Mutating a minibinder against a UBP-type domain

A phenylalanine on a strand near the end of the target chain, with two tryptophans close by, marks the centre of this site. The target is a UBP-type domain-containing protein, and the site extends from this aromatic patch to charged residues and the N-terminal loop.

Target sequence: MAFKVKECEHLNNVTEVGVIEKAECSDCVEMGSNWVHLRKCVDCGYIGCCDSSVNKHATKHFQSKGHPVIVSAEEGENWAWCYNDEIFKRL

The starting design is a 92-residue minibinder with three helices: QNAEERRYRRDKRRHKRLYKRNTRYMKKTIRLLEKQGETALAQEYRDGVPYDKDVYKIMQHADPAVVRYMVEDGEEMLEFLKEQYAEAKANQ

All structures and outcomes below are computed predictions, plausible but not verified by measurement.

At the start, binder I58, M59, V66, Y69 and M70 cover the patch formed by target W79, W81 and F88. Binder H61 and D63, at the turn between helices 2 and 3, face target H37, R39, D51 and E77. Further along, helix 3 meets target F3 and K6. Each step mutates the parent sequence, meaning the best binder design so far, and is compared with it.

Step 1. H61K and D63E alter the turn. Binder H61 rests against target H37 and hydrogen-bonds to target E77 and, through its backbone, R39. Binder D63 forms a salt bridge with target R39 and a hydrogen bond to the backbone of target D51. For predicted binding, the pair is very harmful. The variant has no reliable bound position, perhaps because the longer side chains misplace their polar groups.

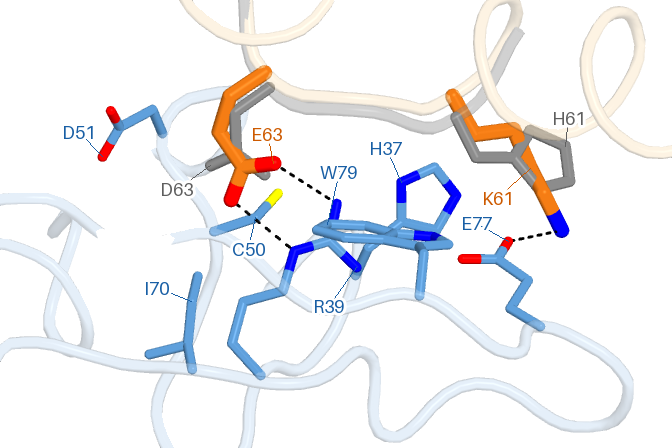
Binder mutations H61K and D63E near target H37, R39, D51 and E77, with old side chains in gray, new ones in orange and target residues in blue. Each close-up shows one of several predicted models, with close polar atoms joined by dashes; the text goes by what most predictions agree on, which may be fewer bonds.

Step 2. D52Q and Y69I change a helix 2 aspartate paired with target R90 and a helix 3 tyrosine lying across target K6, W81, I87 and F88. Modelled target engagement is reduced relative to the parent sequence. Binder Q52 has no lasting partner, I69 reaches only target W81 and E86, and the binder shifts. The lost salt bridge or the smaller side chain could be responsible.

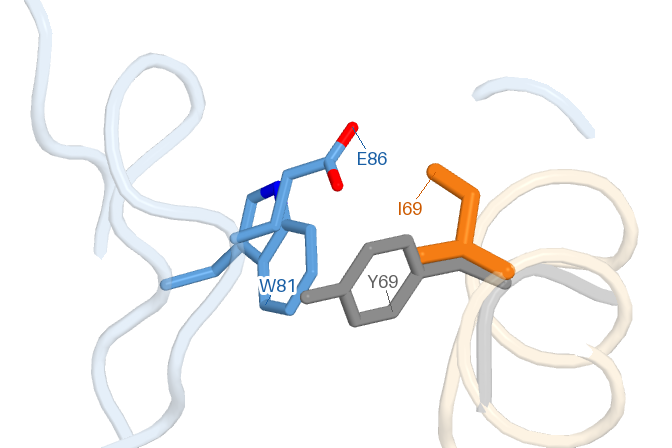
Y69I beside target W81 and E86, with the old binder overlaid on the new pose.

Step 3. H61L alone replaces the histidine that sits against target H37 and hydrogen-bonds to target E77. Benchmarked against the parent sequence, the variant ranks far lower for predicted binding. Leucine still touches both residues, and its backbone bonds to target H37 and R39, but the hydrogen bond to E77 is gone. Filling this space is apparently not enough without histidine's polar ring.

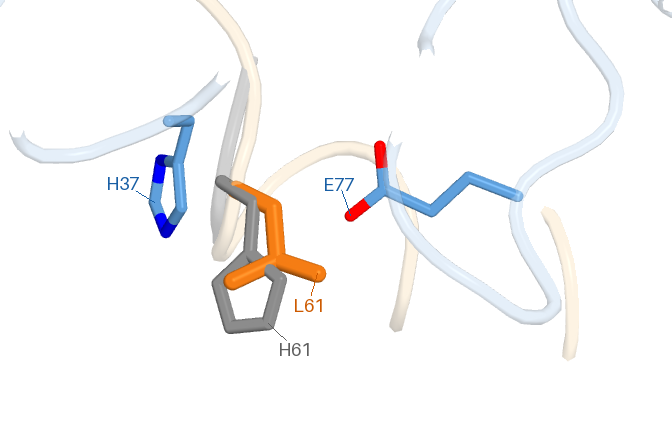
H61L beside target H37 and E77.

Step 4. H61N and A62L replace the same histidine and the following loop alanine, which grazes target R39 and W79. The computed interaction loses much of its strength, and the binder cannot be placed with confidence. Asparagine may be too short to stand in for histidine, or leucine may crowd the turn.

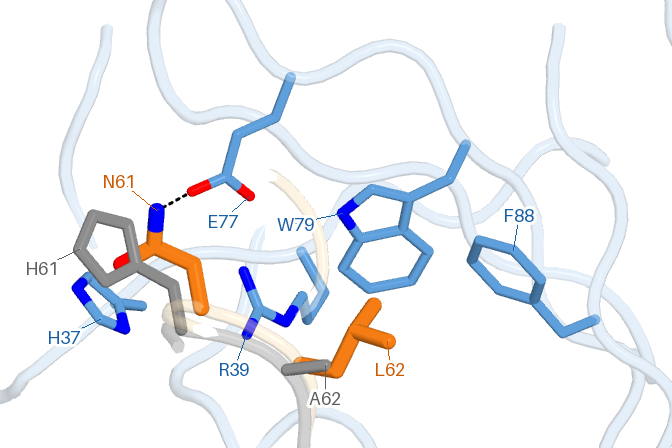
H61N and A62L among target H37, R39, E77 and W79.

Step 5. E44T and Y45A shorten two helix 2 residues near target M1, which the glutamate brushes and the tyrosine leans on. The substitutions are neutral with respect to predicted affinity. Neither new residue keeps a regular contact, so touching target M1 seems dispensable here. The starting design remains the parent sequence.

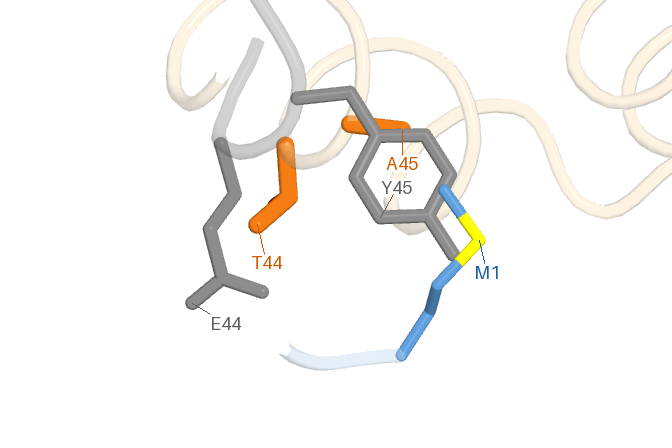
E44T and Y45A near target M1.

Step 6. P50E and Y69L replace a helix 2 proline with no stable target contact and the tyrosine spanning target K6, W81, I87 and F88. For modelled binding, the combination is very harmful. Binder E50 finds no partner, and L69 meets only target W81 and E86. The binder shifts, breaking the salt bridge from its D52 to target R90. The resemblance to step 2 suggests that an aliphatic side chain covers this surface less well than tyrosine.

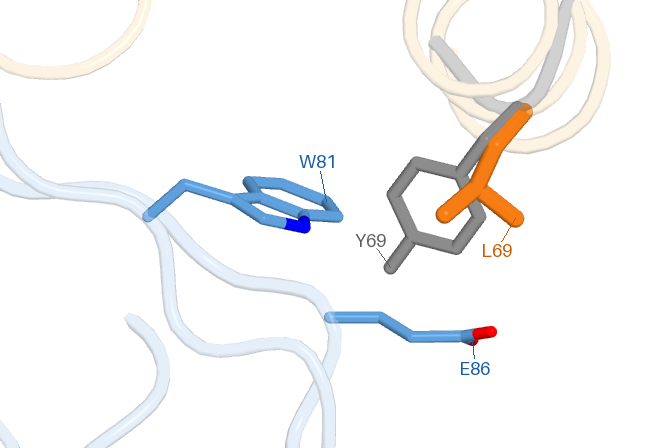
Y69L beside target W81 and E86, with the old binder overlaid on the new pose.

Step 7. D63K reverses the charge facing target R39, while Y69F removes the hydroxyl from the ring against target W81 and F88. Predicted engagement is greatly reduced, and no dependable pose emerges. Repulsion between the new lysine and target R39 is a reasonable explanation, although the effect of the missing hydroxyl cannot be separated from it.

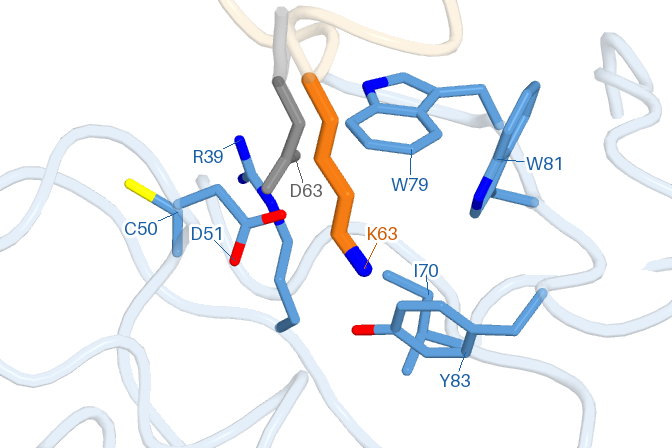
D63K near target R39, D51 and W79, with the variant overlaid on the earlier design's pose.

Step 8. H61Y enlarges the ring beside target H37 and E77, and E87F changes a helix 3 residue with no settled target contact. Against the parent sequence, the variant ranks lower for computed binding. Binder Y61 keeps the contact with target H37 and the backbone bond to target R39 but loses target E77. As in step 3, that missing hydrogen bond is a likely cost.

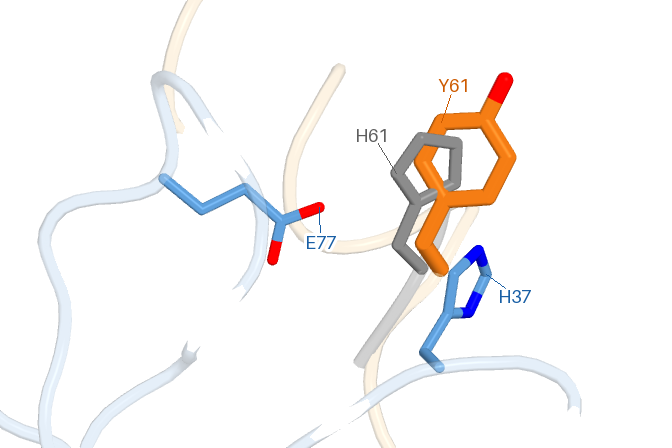
H61Y beside target H37 and E77.

Step 9. E76D and F80A shorten two helix 3 side chains: a glutamate paired with target K6 and a phenylalanine resting on target A2 and F3. The predicted interaction is much weaker than that of the parent sequence, and its geometry is uncertain. Removing the ring probably uncovers hydrophobic surface on the target's N-terminal loop, though the shorter acid may contribute.

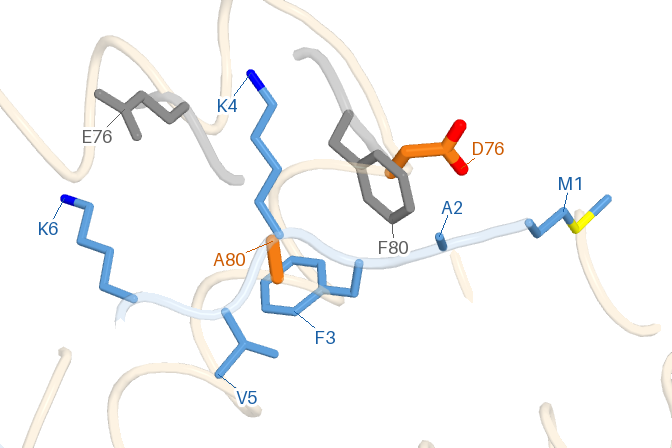
E76D and F80A near target A2, F3 and K6, with the variant overlaid on the earlier design's pose.

Step 10. G48H and M70L replace a helix 2 glycine that only skims target F3 and a helix 3 methionine lying on target F88. The substitutions enhance predicted affinity. Binder H48 and Y45 now press against target F3, and L70 keeps the contact with target F88, although binder M59 loses its own. Fuller burial of F3 or a neater fit of leucine could explain the gain. Both mutations enter the parent sequence.

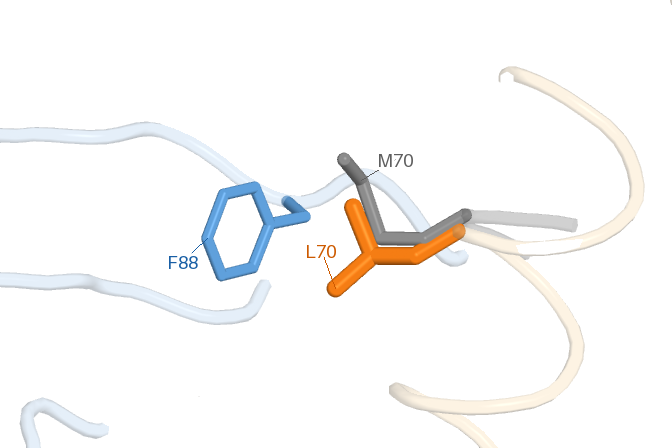
M70L beside target F88.

Step 11. V55L and D63I change a helix 2 valine, now in slight contact with target R90, and the aspartate that links target R39 and D51. For predicted binding, the pair is very harmful. No trustworthy pose is found. Isoleucine can supply neither the salt bridge nor the side-chain hydrogen bond, which makes it the likelier cause.

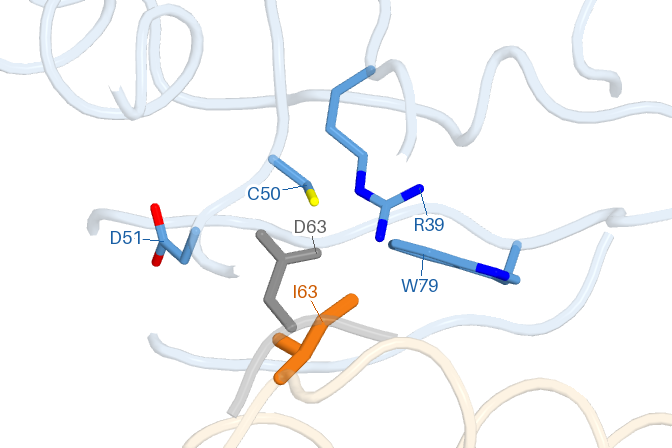
D63I among target R39, C50, D51 and W79.

Step 12. H15Y and Q36N alter two helix 1 residues, neither in sustained contact with the target. Computed engagement is improved relative to the parent sequence. The new residues also stay off the target, and binder I58 loses a contact with target R90, so the contacts do not explain the gain. Both mutations are carried forward.

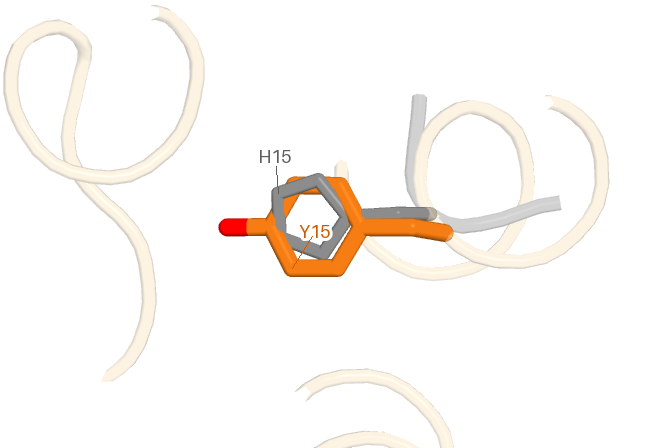
H15Y on the binder, with no target residue near enough to be drawn.

Step 13. E44V and E76M make two glutamates hydrophobic, the first at the fringe of target A2 and F3, the second paired with target K6. The variant ranks below the parent sequence for predicted binding. Neither replacement holds a contact, and binder M26, Y45 and H48 all lose target F3. That loosening may matter as much as the lost salt bridge, or more.

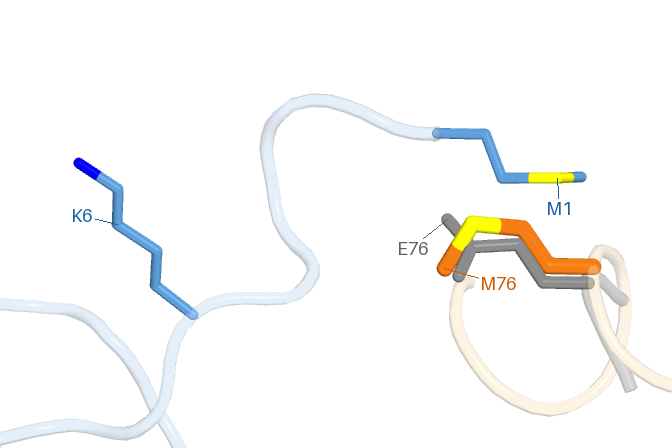
E76M near target M1 and K6.

Step 14. E44F and Y45W add bulk where the glutamate grazes target A2 and F3 and the tyrosine lies against F3. The modelled interaction loses strength against the parent sequence. Neither new ring settles on the target. Binder M26 and H48 leave target F3, and binder D73 loses its salt bridge to target K6. Together the larger rings seem to disturb the seating of the target's N-terminal loop.

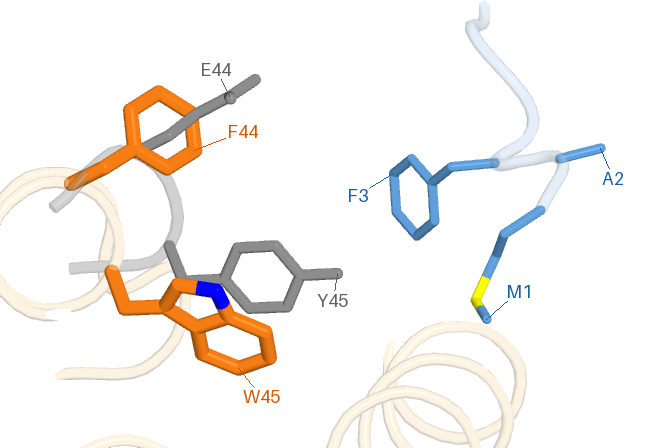
E44F and Y45W near target M1, A2 and F3.

Step 15. A62S and E76L replace the loop alanine lightly touching target R39, S52 and W79 and the glutamate paired with target K6. The substitutions sharply reduce predicted affinity. Binder S62 keeps the same light contacts. Binder L76 turns to target F3, while binder M26, Y45 and H48 lose it. The leucine may compete for that ring, although a cost from serine cannot be excluded.

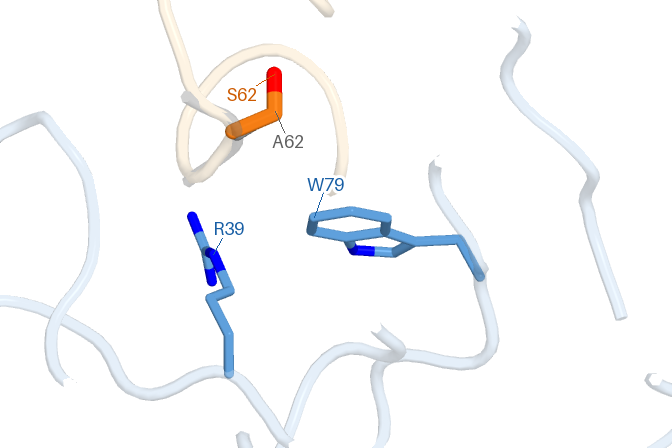
A62S beside target R39 and W79.

Step 16. Y8I and I58Q change a helix 1 tyrosine that just reaches target S52 and a helix 2 isoleucine seated on target W79 and F88. For computed binding, the pair is very harmful. Binder I8 has no regular contact. Binder Q58 leaves the rings, lies against target E77 and hydrogen-bonds to the backbone of target G76 and N78. Binder M59 moves onto the rings, but V66 loses target W79 and D54 loses its salt bridge to target R90. The new hydrogen bonds apparently do not repay the disrupted packing.

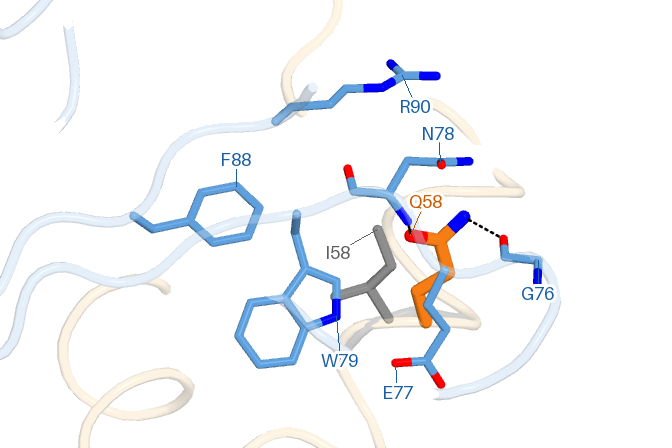
I58Q among target G76, E77, N78, W79 and F88.

Step 17. E44Y and V66F replace the glutamate bordering target A2 and F3 and a helix 3 valine nestled among target W79, W81 and F88. Predicted engagement is greatly reduced. Binder Y44 reaches target M1, and F66 touches the same rings as valine. However, binder I58 loses target F88, D54 loses target R90, and H61 loses a backbone bond to target H37. The bulkier residue at position 66 probably wedges helix 2 away.

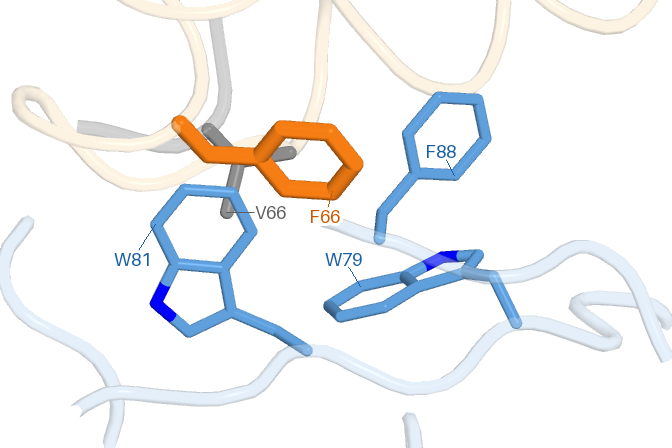
V66F against target W79, W81 and F88.

Step 18. P50E, this time alone, replaces the helix 2 proline that has no stable target contact. Benchmarked against the parent sequence, the variant ranks higher for predicted binding. Binder E50 stays off the target, but E44 now meets target M1 and hydrogen-bonds to the backbone of target A2, which binder Y45 also touches. Binder D52 loses its salt bridge to target R90. Removing a proline may let the helix settle against the target's N-terminus. The mutation is kept, and it points to Y69L as the likelier problem in step 6, though the parent sequence has since changed.

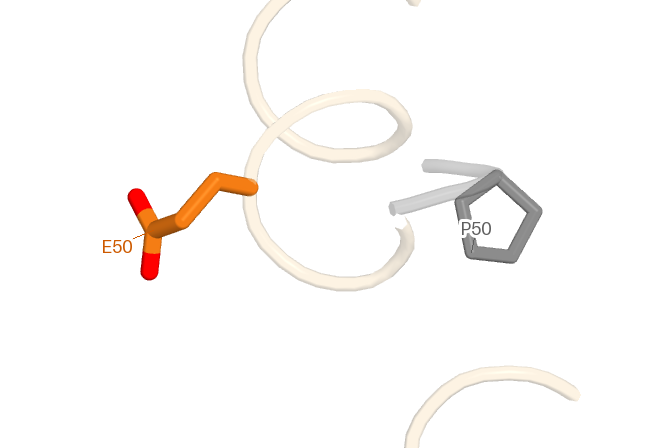
P50E, with the old binder overlaid on the new pose and no target residue near enough to be drawn.

Step 19. Y45F removes the hydroxyl from the ring on target A2 and F3, and E76Q neutralizes the glutamate paired with target K6. The modelled interaction keeps about the strength of the parent sequence. Binder F45 still rests on target F3, while Q76 only brushes target K6. Neither the hydroxyl nor this salt bridge appears essential. The mutations are not carried forward.

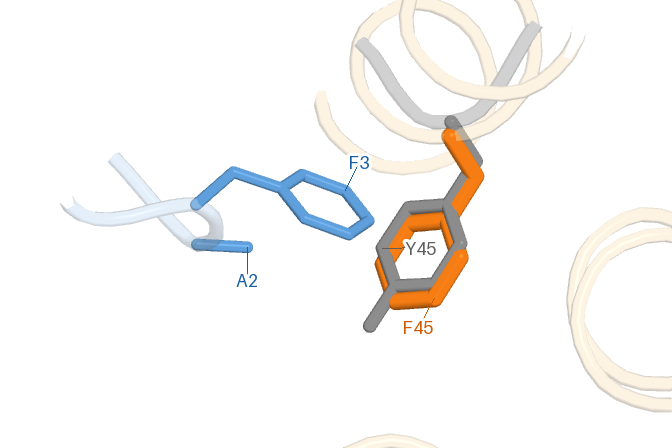
Y45F beside target A2 and F3.

The best design is the one from step 18, which carries H15Y, Q36N, G48H, P50E and M70L. It ranks far above the starting design for predicted binding, and its interface is modelled with confidence.

Final sequence: QNAEERRYRRDKRRYKRLYKRNTRYMKKTIRLLEKNGETALAQEYRDHVEYDKDVYKIMQHADPAVVRYLVEDGEEMLEFLKEQYAEAKANQ

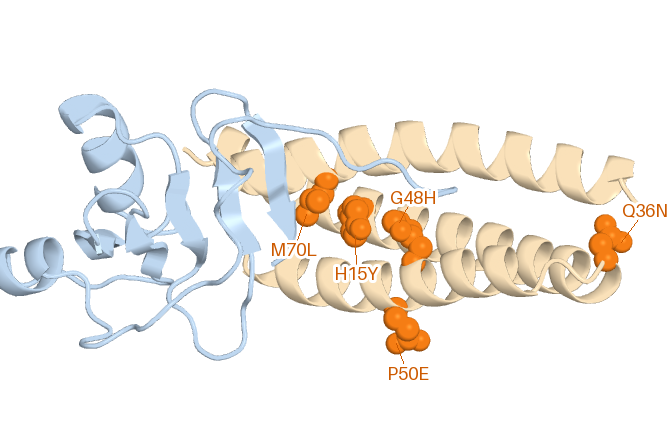
The whole final complex, with the target in pale blue, the binder in pale orange and side chains that differ from the start as orange spheres.

The predictions favor a closely fitted hydrophobic surface over target W79, W81 and F88. Binder I58, V66 and L70 supply aliphatic side chains, and Y69 adds a broad ring. Variants with a polar residue at 58, a bulky ring at 66 or an aliphatic residue at 69 all fare worse, although each also carries a second mutation.

At the turn, the predictions favor binder H61, hydrogen-bonded to target E77, and binder D63, a short acid that reaches both target R39 and the backbone of target D51. Every variant that replaces either one ranks lower, though only H61L is tested alone.

Around target F3, the favored arrangement is an enclosure of binder M26, Y45, H48, M77, F80 and L81. Nearby, binder D73 and E76 pair with target K6. Position 76 seems to need polarity more than charge, since the glutamine variant holds its rank while the methionine and leucine variants disturb the enclosure. Adding large rings at binder positions 44 and 45 together is also best avoided. Away from direct contact, the predictions favor glutamate over proline at binder position 50, and the pair Y15 and N36 in helix 1.